Client: A methionine lies near two tyrosines on the strands of my target, a Lactococcin 972 family bacteriocin. The target sequence is MKIKTLVAAAVVGVAALMPSASQAATAATGGFYWSPDGGAQSASLNDPRSGHCYTLRGTHPPFYAMNATDRTARYYSSAGCSGYRGSVAPGMSGNVTRYVKFG

My starting minibinder is NKFREDEKEVIKRTKEELKELLKKMSYEEIIEELKKQIEETEEKEAKAKDSEEKQKLFLEVMKYYLMLVLVRKLIKAQ

Predicted complex (target, then binder):
């Protein structure tokens, strides 16, 4: 998706009303790691932004993931992170859906 | 699968190495050392051209971040 963090740059009028700069101060520290295809490949999100809904790359959700960040990773059934399904605490592993938010 | 095997090894090394660090360093000293190691290791990973070396360094960073999580939990448990 070409709009991944353009929330901060904004041709989009609604996005311009959100305080993008202050979101950087609420980033998690660490890495969130998962198996995108159930095979040898590893994927990561480094220092993920709190409150931002991530769509995890991969071919076979649910994904086995390890949360090595300092924030709880919450996962959801629907794009845009609606339909809460569960969480992975810091230092824990578990199977997550494609849609994940930290914080 | 390979990711889960790598994760198991990272967890094992994390616990073993953190145990050794705790014998000689305070929690705060360990945190500062881990931050230094993460920065240095990420720089090495970015510069590495060999895919096996990149993967090794990737797993080292995972280990250090997991150590940070564990140390922070130990501090909270005090």
């Amino acid at each position: 998706m070409k709009i991944k963090t353009l929330v901060a740059a904004a041709v989009v009028g609604v996005a311009a009303l959100m305080p993008s700069a202050s979101q950087a101060a609420t980033a998690a520290t660490g890495g969130f790691y998962w198996s995108p295809d159930g095979g040898a490949q590893s994927a990561s999100l480094n220092d993920p932004r709190s409150g931002h809904c991530y769509t995890l790359r991969g071919t076979h959700p649910p994904f086995y993931a390890m949360n090595a960040t300092d924030r709880t990773a919450r996962y959801y059934s629907s794009a845009g992170c609606s339909g809460y399904r569960g969480s992975v605490a810091p230092g824990m592993s578990g199977n997550v859906t494609r849609y994940v938010k930290f914080g | 699968n390979k990711f889960r095997e790598d994760e198991k090894e990272v967890i094992k090394r994390t616990k073993e190495e953190l145990k050794e660090l705790l014998k000689k360093m305070s929690y705060e000293e360990i945190i500062e050392e881990l931050k230094k190691q993460i920065e240095e290791t990420e720089e090495k990973e970015a510069k590495a051209k060999d895919s096996e070396e990149k993967q090794k360094l990737f797993l080292e960073v995972m280990k250090y971040y997991l150590m940070l999580v564990l140390v922070r939990k130990l501090i909270k448990a005090q």

Consultant: Every structure and outcome here is computed by a predictive model, with no binding measured. The binder's first and third helices face the target's Met66, Tyr33 and Tyr64. Each round makes a substitution in the binder and compares it with the reference, the best design so far.

Client: Gln55, in the third helix, grazes target Ser42. What does Gln55 to Ser do to affinity?

Consultant: It raises predicted affinity, so Ser55 enters the reference. Serine makes no lasting contact, and binder Asn1 and Leu66 slip off target Gly38 and Gly91, respectively. The contacts don't explain the gain.

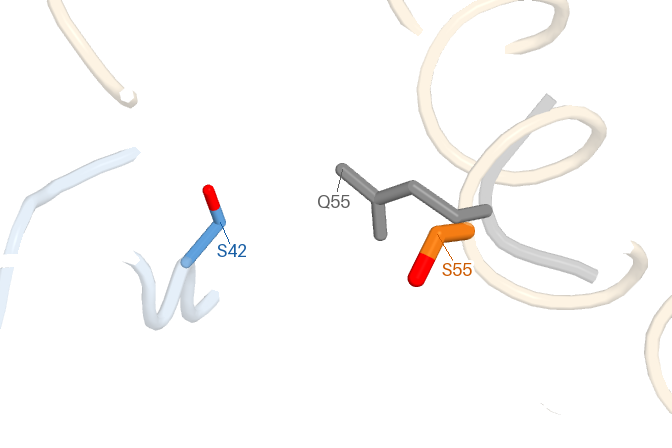
Gln55 to Ser near target Ser42, with the old side chain gray, the new one orange and target residues blue. Only one of the repeated predictions is pictured each time, with dashes for its possible hydrogen bonds; a bond that most other predictions lack is treated as absent in the text.

Client: Binder Leu66, on the same helix, rests against target Met66. Would Leu66 to Ser disrupt binding?

Consultant: Yes, predicted binding suffers badly, and no reliable pose emerges. Small, polar serine probably cannot cover the greasy methionine as leucine does. Leu66 stays.

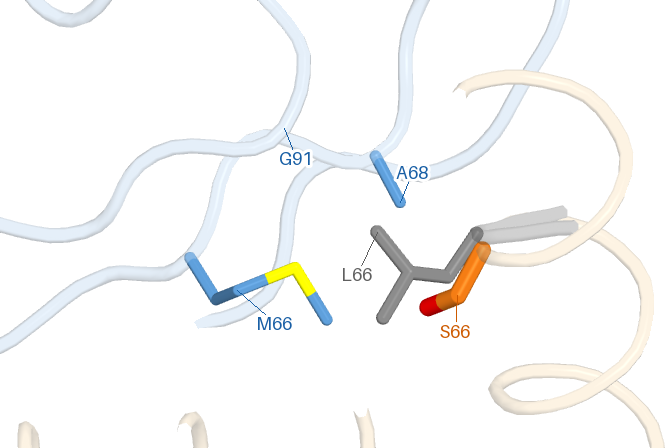
Leu66 to Ser, overlaid on the earlier pose, with target Met66, Ala68 and Gly91.

Client: Val69, a turn further along, touches target Ala68, Thr69 and Pro90. Evaluate Val69 to Ile: better binder, worse or equivalent?

Consultant: Worse, by prediction. Isoleucine keeps those contacts and adds target Gly91, but binder Met62 loses target Met66 while Ile11 gains it. The extra bulk may shift how the helices sit. Val69 stays.

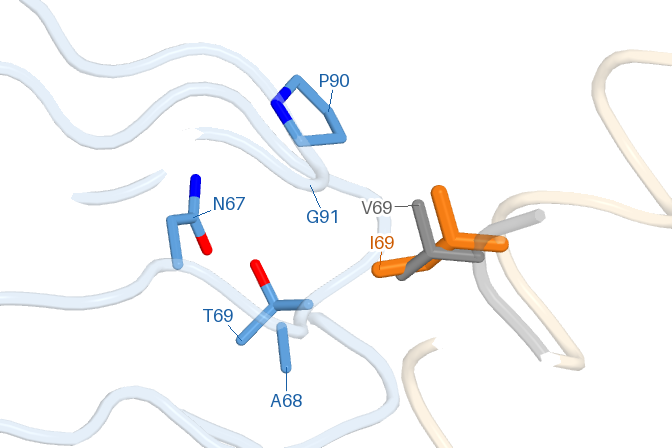
Val69 to Ile beside target Ala68, Thr69, Pro90 and Gly91.

Client: Glu39, in the second helix, has no stable target contact. True or false: with Glu39 to Leu, the binder no longer binds as well as the reference.

Consultant: False; it is expected to bind about as well. Leucine also stays clear of the target, which probably explains the indifference. Glu39 remains.

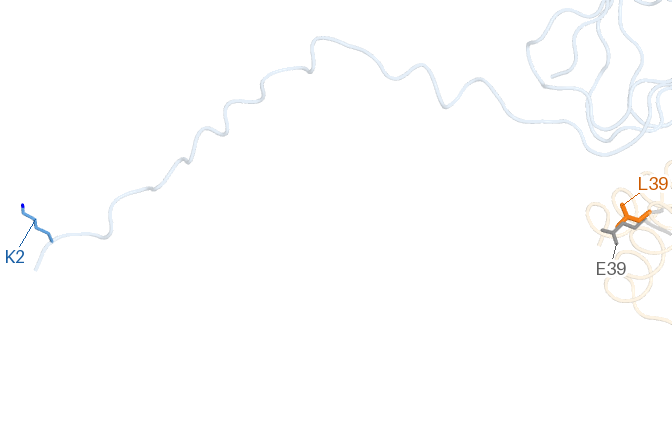
Glu39 to Leu, with target Lys2.

Client: Met62, in the third helix, lies against target Tyr33 and Met66. How does Met62 to Thr affect affinity?

Consultant: Predicted affinity falls sharply, and the binder finds no convincing placement. Threonine is probably too short and polar to span those hydrophobic side chains. We keep methionine.

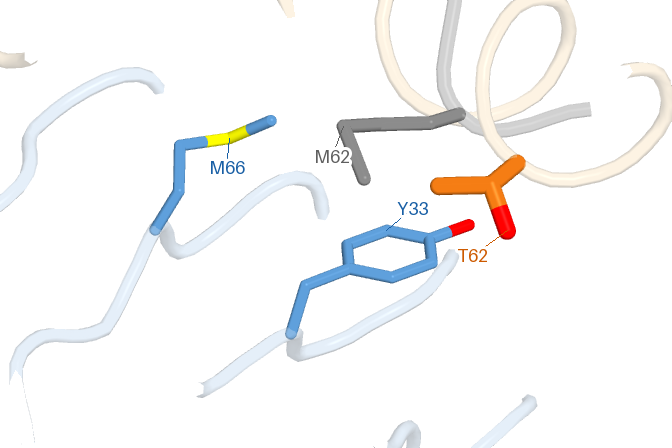
Met62 to Thr, overlaid on the earlier pose, with target Tyr33 and Met66.

Client: Phe58, a turn earlier, contacts target Tyr33, Ser42 and Ser44. Would Phe58 to Val disrupt binding?

Consultant: No, it enhances modelled binding, and Val58 joins the reference. Valine touches only Tyr33. Binder Ile11 now reaches target Met66 and Leu66 reaches Ala68, while Val69 leaves Ala68 and Thr69. Removing the bulky ring may let the helices settle more favorably.

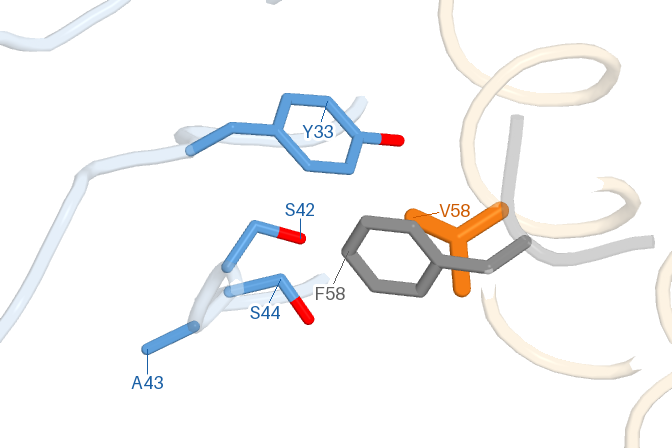
Phe58 to Val near target Tyr33, Ser42 and Ser44.

Client: Met62 still bridges target Tyr33 and Met66. Is Met62 to Ile better, worse or equivalent?

Consultant: The prediction is a worse binder. Isoleucine keeps Tyr33 but misses Met66. Being hydrophobic seems insufficient here without methionine's flexible reach, so Met62 stays.

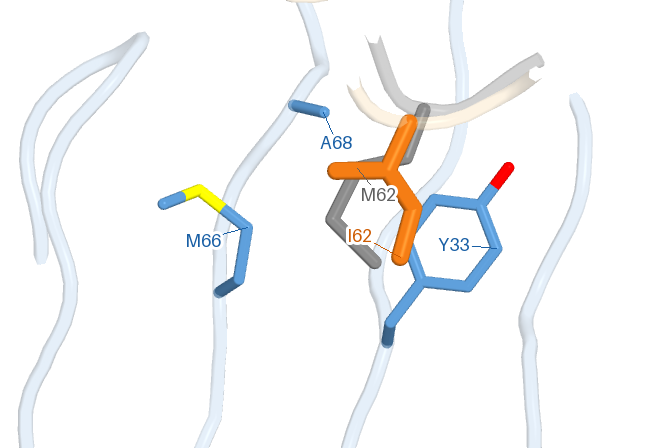
Met62 to Ile beside target Tyr33, Met66 and Ala68.

Client: Glu7, in the first helix, hydrogen-bonds to target Tyr64 and Ser93 and leans on Tyr64 and Met66. True or false: Glu7 to Leu weakens binding.

Consultant: False; it is predicted to bind better, and Leu7 is carried forward. Leucine gives up those hydrogen bonds but still nestles against Tyr64 and Met66, while binder Asn1 regains a hydrogen bond to the backbone of target Gly38. This patch probably prefers hydrocarbon to a charge that is costly to strip of water.

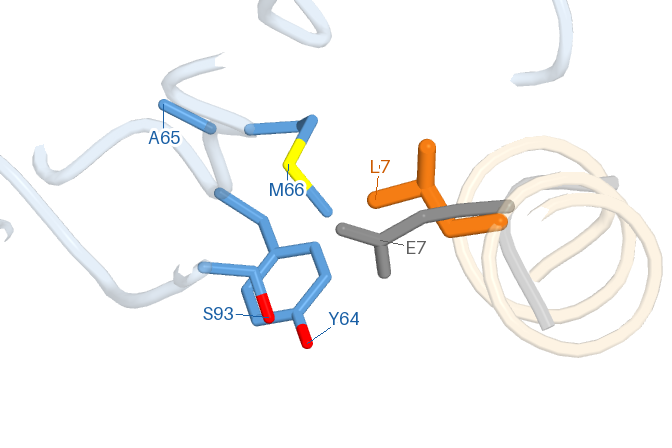
Glu7 to Leu beside target Tyr64, Met66 and Ser93.

Client: Back to Met62 and its contacts with target Tyr33 and Met66. What does Met62 to Asn do to affinity?

Consultant: It greatly reduces computed affinity, leaving no dependable pose. Like threonine, asparagine is short and polar, so this position seems to need both length and hydrophobicity. Met62 is retained.

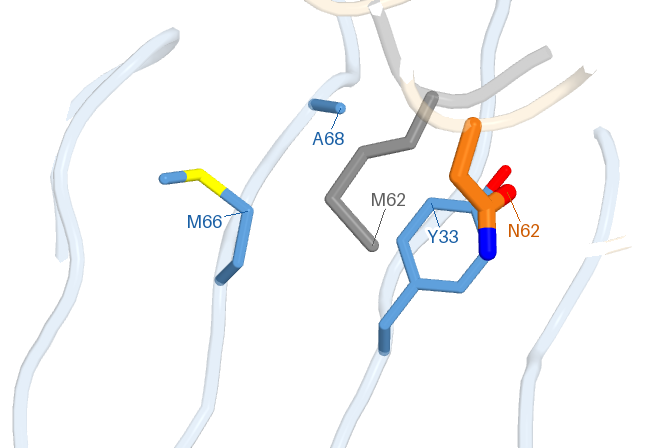
Met62 to Asn, overlaid on the earlier pose, with target Tyr33, Met66 and Ala68.

Client: Val58 touches only target Tyr33. Would Val58 to Met disrupt binding?

Consultant: No, predicted binding looks undisturbed. Methionine keeps Tyr33 and adds target Ser42. A flexible chain apparently fits where the rigid ring is less welcome, but with no clear gain, Val58 stays.

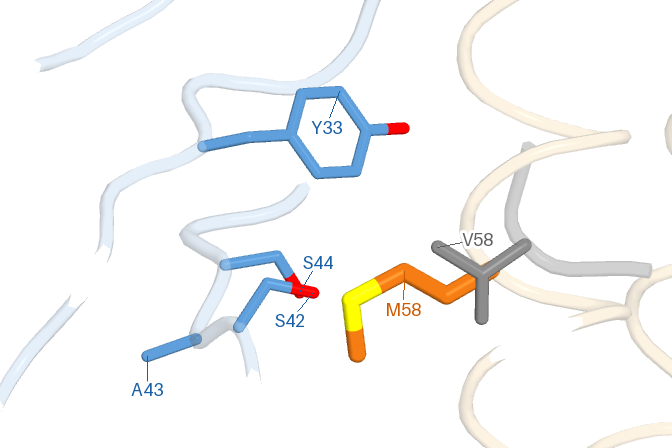
Val58 to Met near target Tyr33 and Ser42.

Client: Binder Tyr65, in the third helix, lies over target Gly30. How do you rate Tyr65 to Phe: better, worse or equivalent?

Consultant: Equivalent in the model. Phenylalanine still covers Gly30 and also meets target Ala68, suggesting that the hydroxyl contributes little. The reference keeps tyrosine.

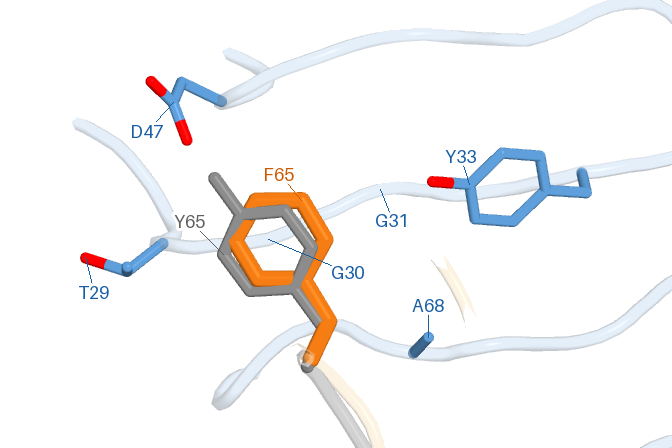
Tyr65 to Phe near target Gly30 and Ala68.

Client: Arg4, in the first helix, rests on target Tyr64. True or false: Arg4 to Thr leaves a weaker binder.

Consultant: True, it is expected to bind less well. Threonine still touches Tyr64, so the contacts alone don't account for it. Arginine's long, positively charged side chain may suit the aromatic ring better. Arg4 stays.

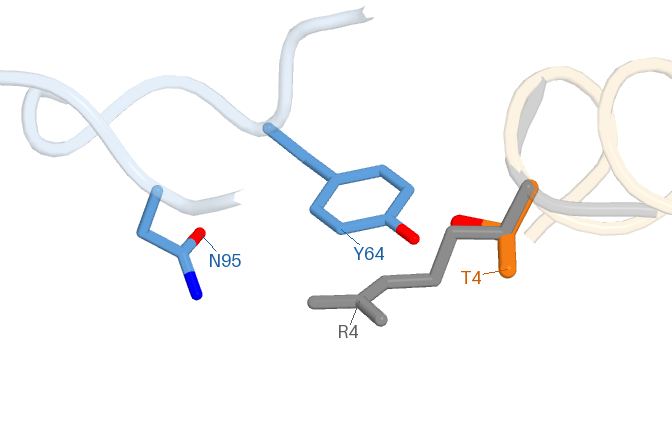
Arg4 to Thr near target Tyr64 and Asn95.

Client: Ser55 has no lasting hold on the target. What does Ser55 to Gln, restoring the original residue, do to affinity?

Consultant: It raises predicted affinity, and Gln55 returns to the reference. Glutamine now hydrogen-bonds to target Ser42 and the backbone of Ala40 and Ser42, and presses against Ala40 and Gln41. Binder Phe3 gains a backbone hydrogen bond with target Gly39, though Asn1 loses its bond to Gly38.

Client: Why does that differ from the first round?

Consultant: The binder now carries Val58 and Leu7. Losing the nearby phenylalanine may let glutamine reach this loop, but no round separates the influence of those two substitutions on it.

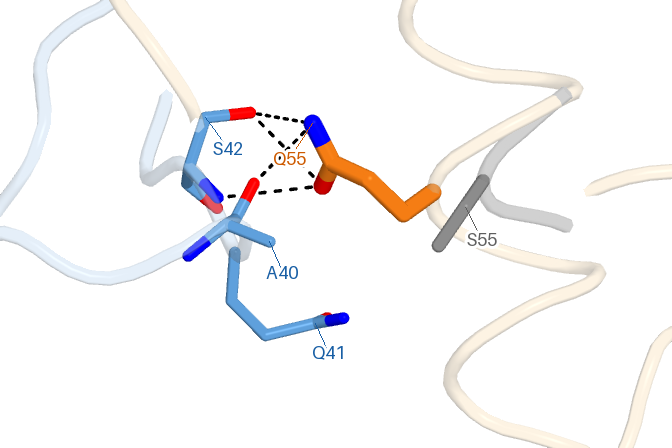
Ser55 to Gln beside target Ala40, Gln41 and Ser42.

Client: Arg72, late in the third helix, just brushes target Thr29. Would Arg72 to Gln disrupt binding?

Consultant: No, modelled binding is about the same. Glutamine makes no persistent contact, so arginine's light touch probably matters little. The reference is unchanged.

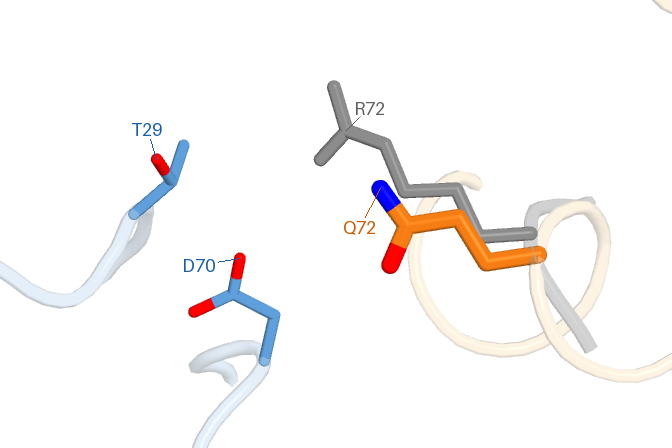
Arg72 to Gln near target Thr29 and Asp70.

Client: With Arg72 still skimming target Thr29, is Arg72 to Tyr better, worse or equivalent?

Consultant: Equivalent, as predicted. The ring finds no stable partner either, consistent with a position at the rim of the interface. Arg72 stays.

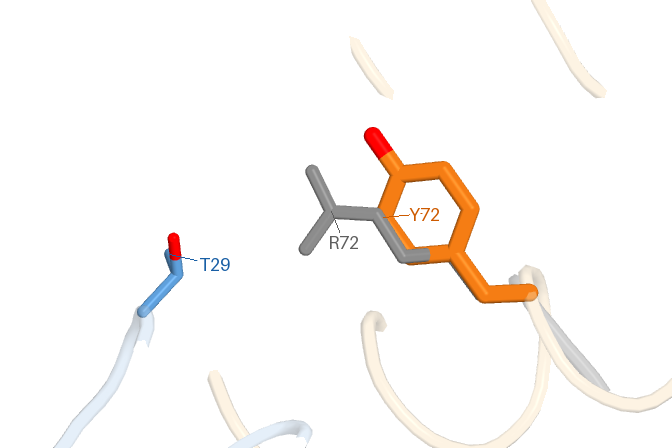
Arg72 to Tyr near target Thr29.

Client: Ile11, in the first helix, sits against target Met66. True or false: Ile11 to Arg weakens binding.

Consultant: False; computed binding is about equal. Arginine leaves Met66 and hydrogen-bonds to target Ser93 and the backbone of Gly91. Those bonds may offset the lost packing. Ile11 remains.

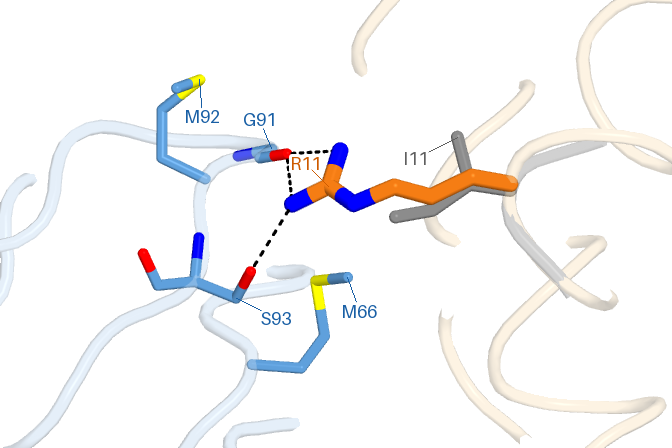
Ile11 to Arg near target Met66, Gly91 and Ser93.

Client: Which design is best overall?

Consultant: The one combining Glu7 to Leu and Phe58 to Val, with Gln55 restored. It is predicted to bind far better than the start, with a confidently modelled interface. Its sequence is NKFREDLKEVIKRTKEELKELLKKMSYEEIIEELKKQIEETEEKEAKAKDSEEKQKLVLEVMKYYLMLVLVRKLIKAQ

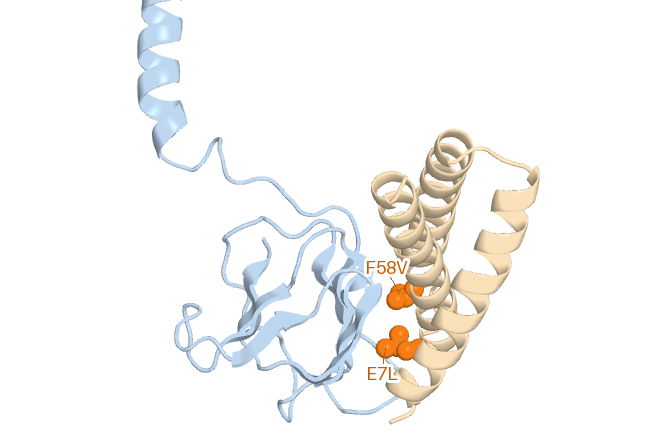
The final complex, with the target pale blue, the binder pale orange and side chains that differ from the start as orange spheres.

Client: What does this target want from a binder?

Consultant: The predictions favor hydrophobic cover over the target's Tyr33, Tyr64 and Met66. On the binder, that means leucine at 7 and 66, a long, flexible methionine at 62, and valine or methionine at 58. They also favor arginine at 4 against Tyr64, compact valine at 69 against Pro90 and, in this final setting, glutamine at 55 bonding to the Ala40–Ser42 loop.

Binder Phe3 spreads across the strands and Lys73 hydrogen-bonds to the backbone of target Pro90, though neither is varied here. Positions 11, 39, 65 and 72 tolerate the alternatives tried.

Above all, the predictions argue against short polar side chains at binder positions 62 and 66. They also disfavor isoleucine at 62 or 69, threonine at 4, phenylalanine at 58 and glutamate at 7, despite its hydrogen bonds.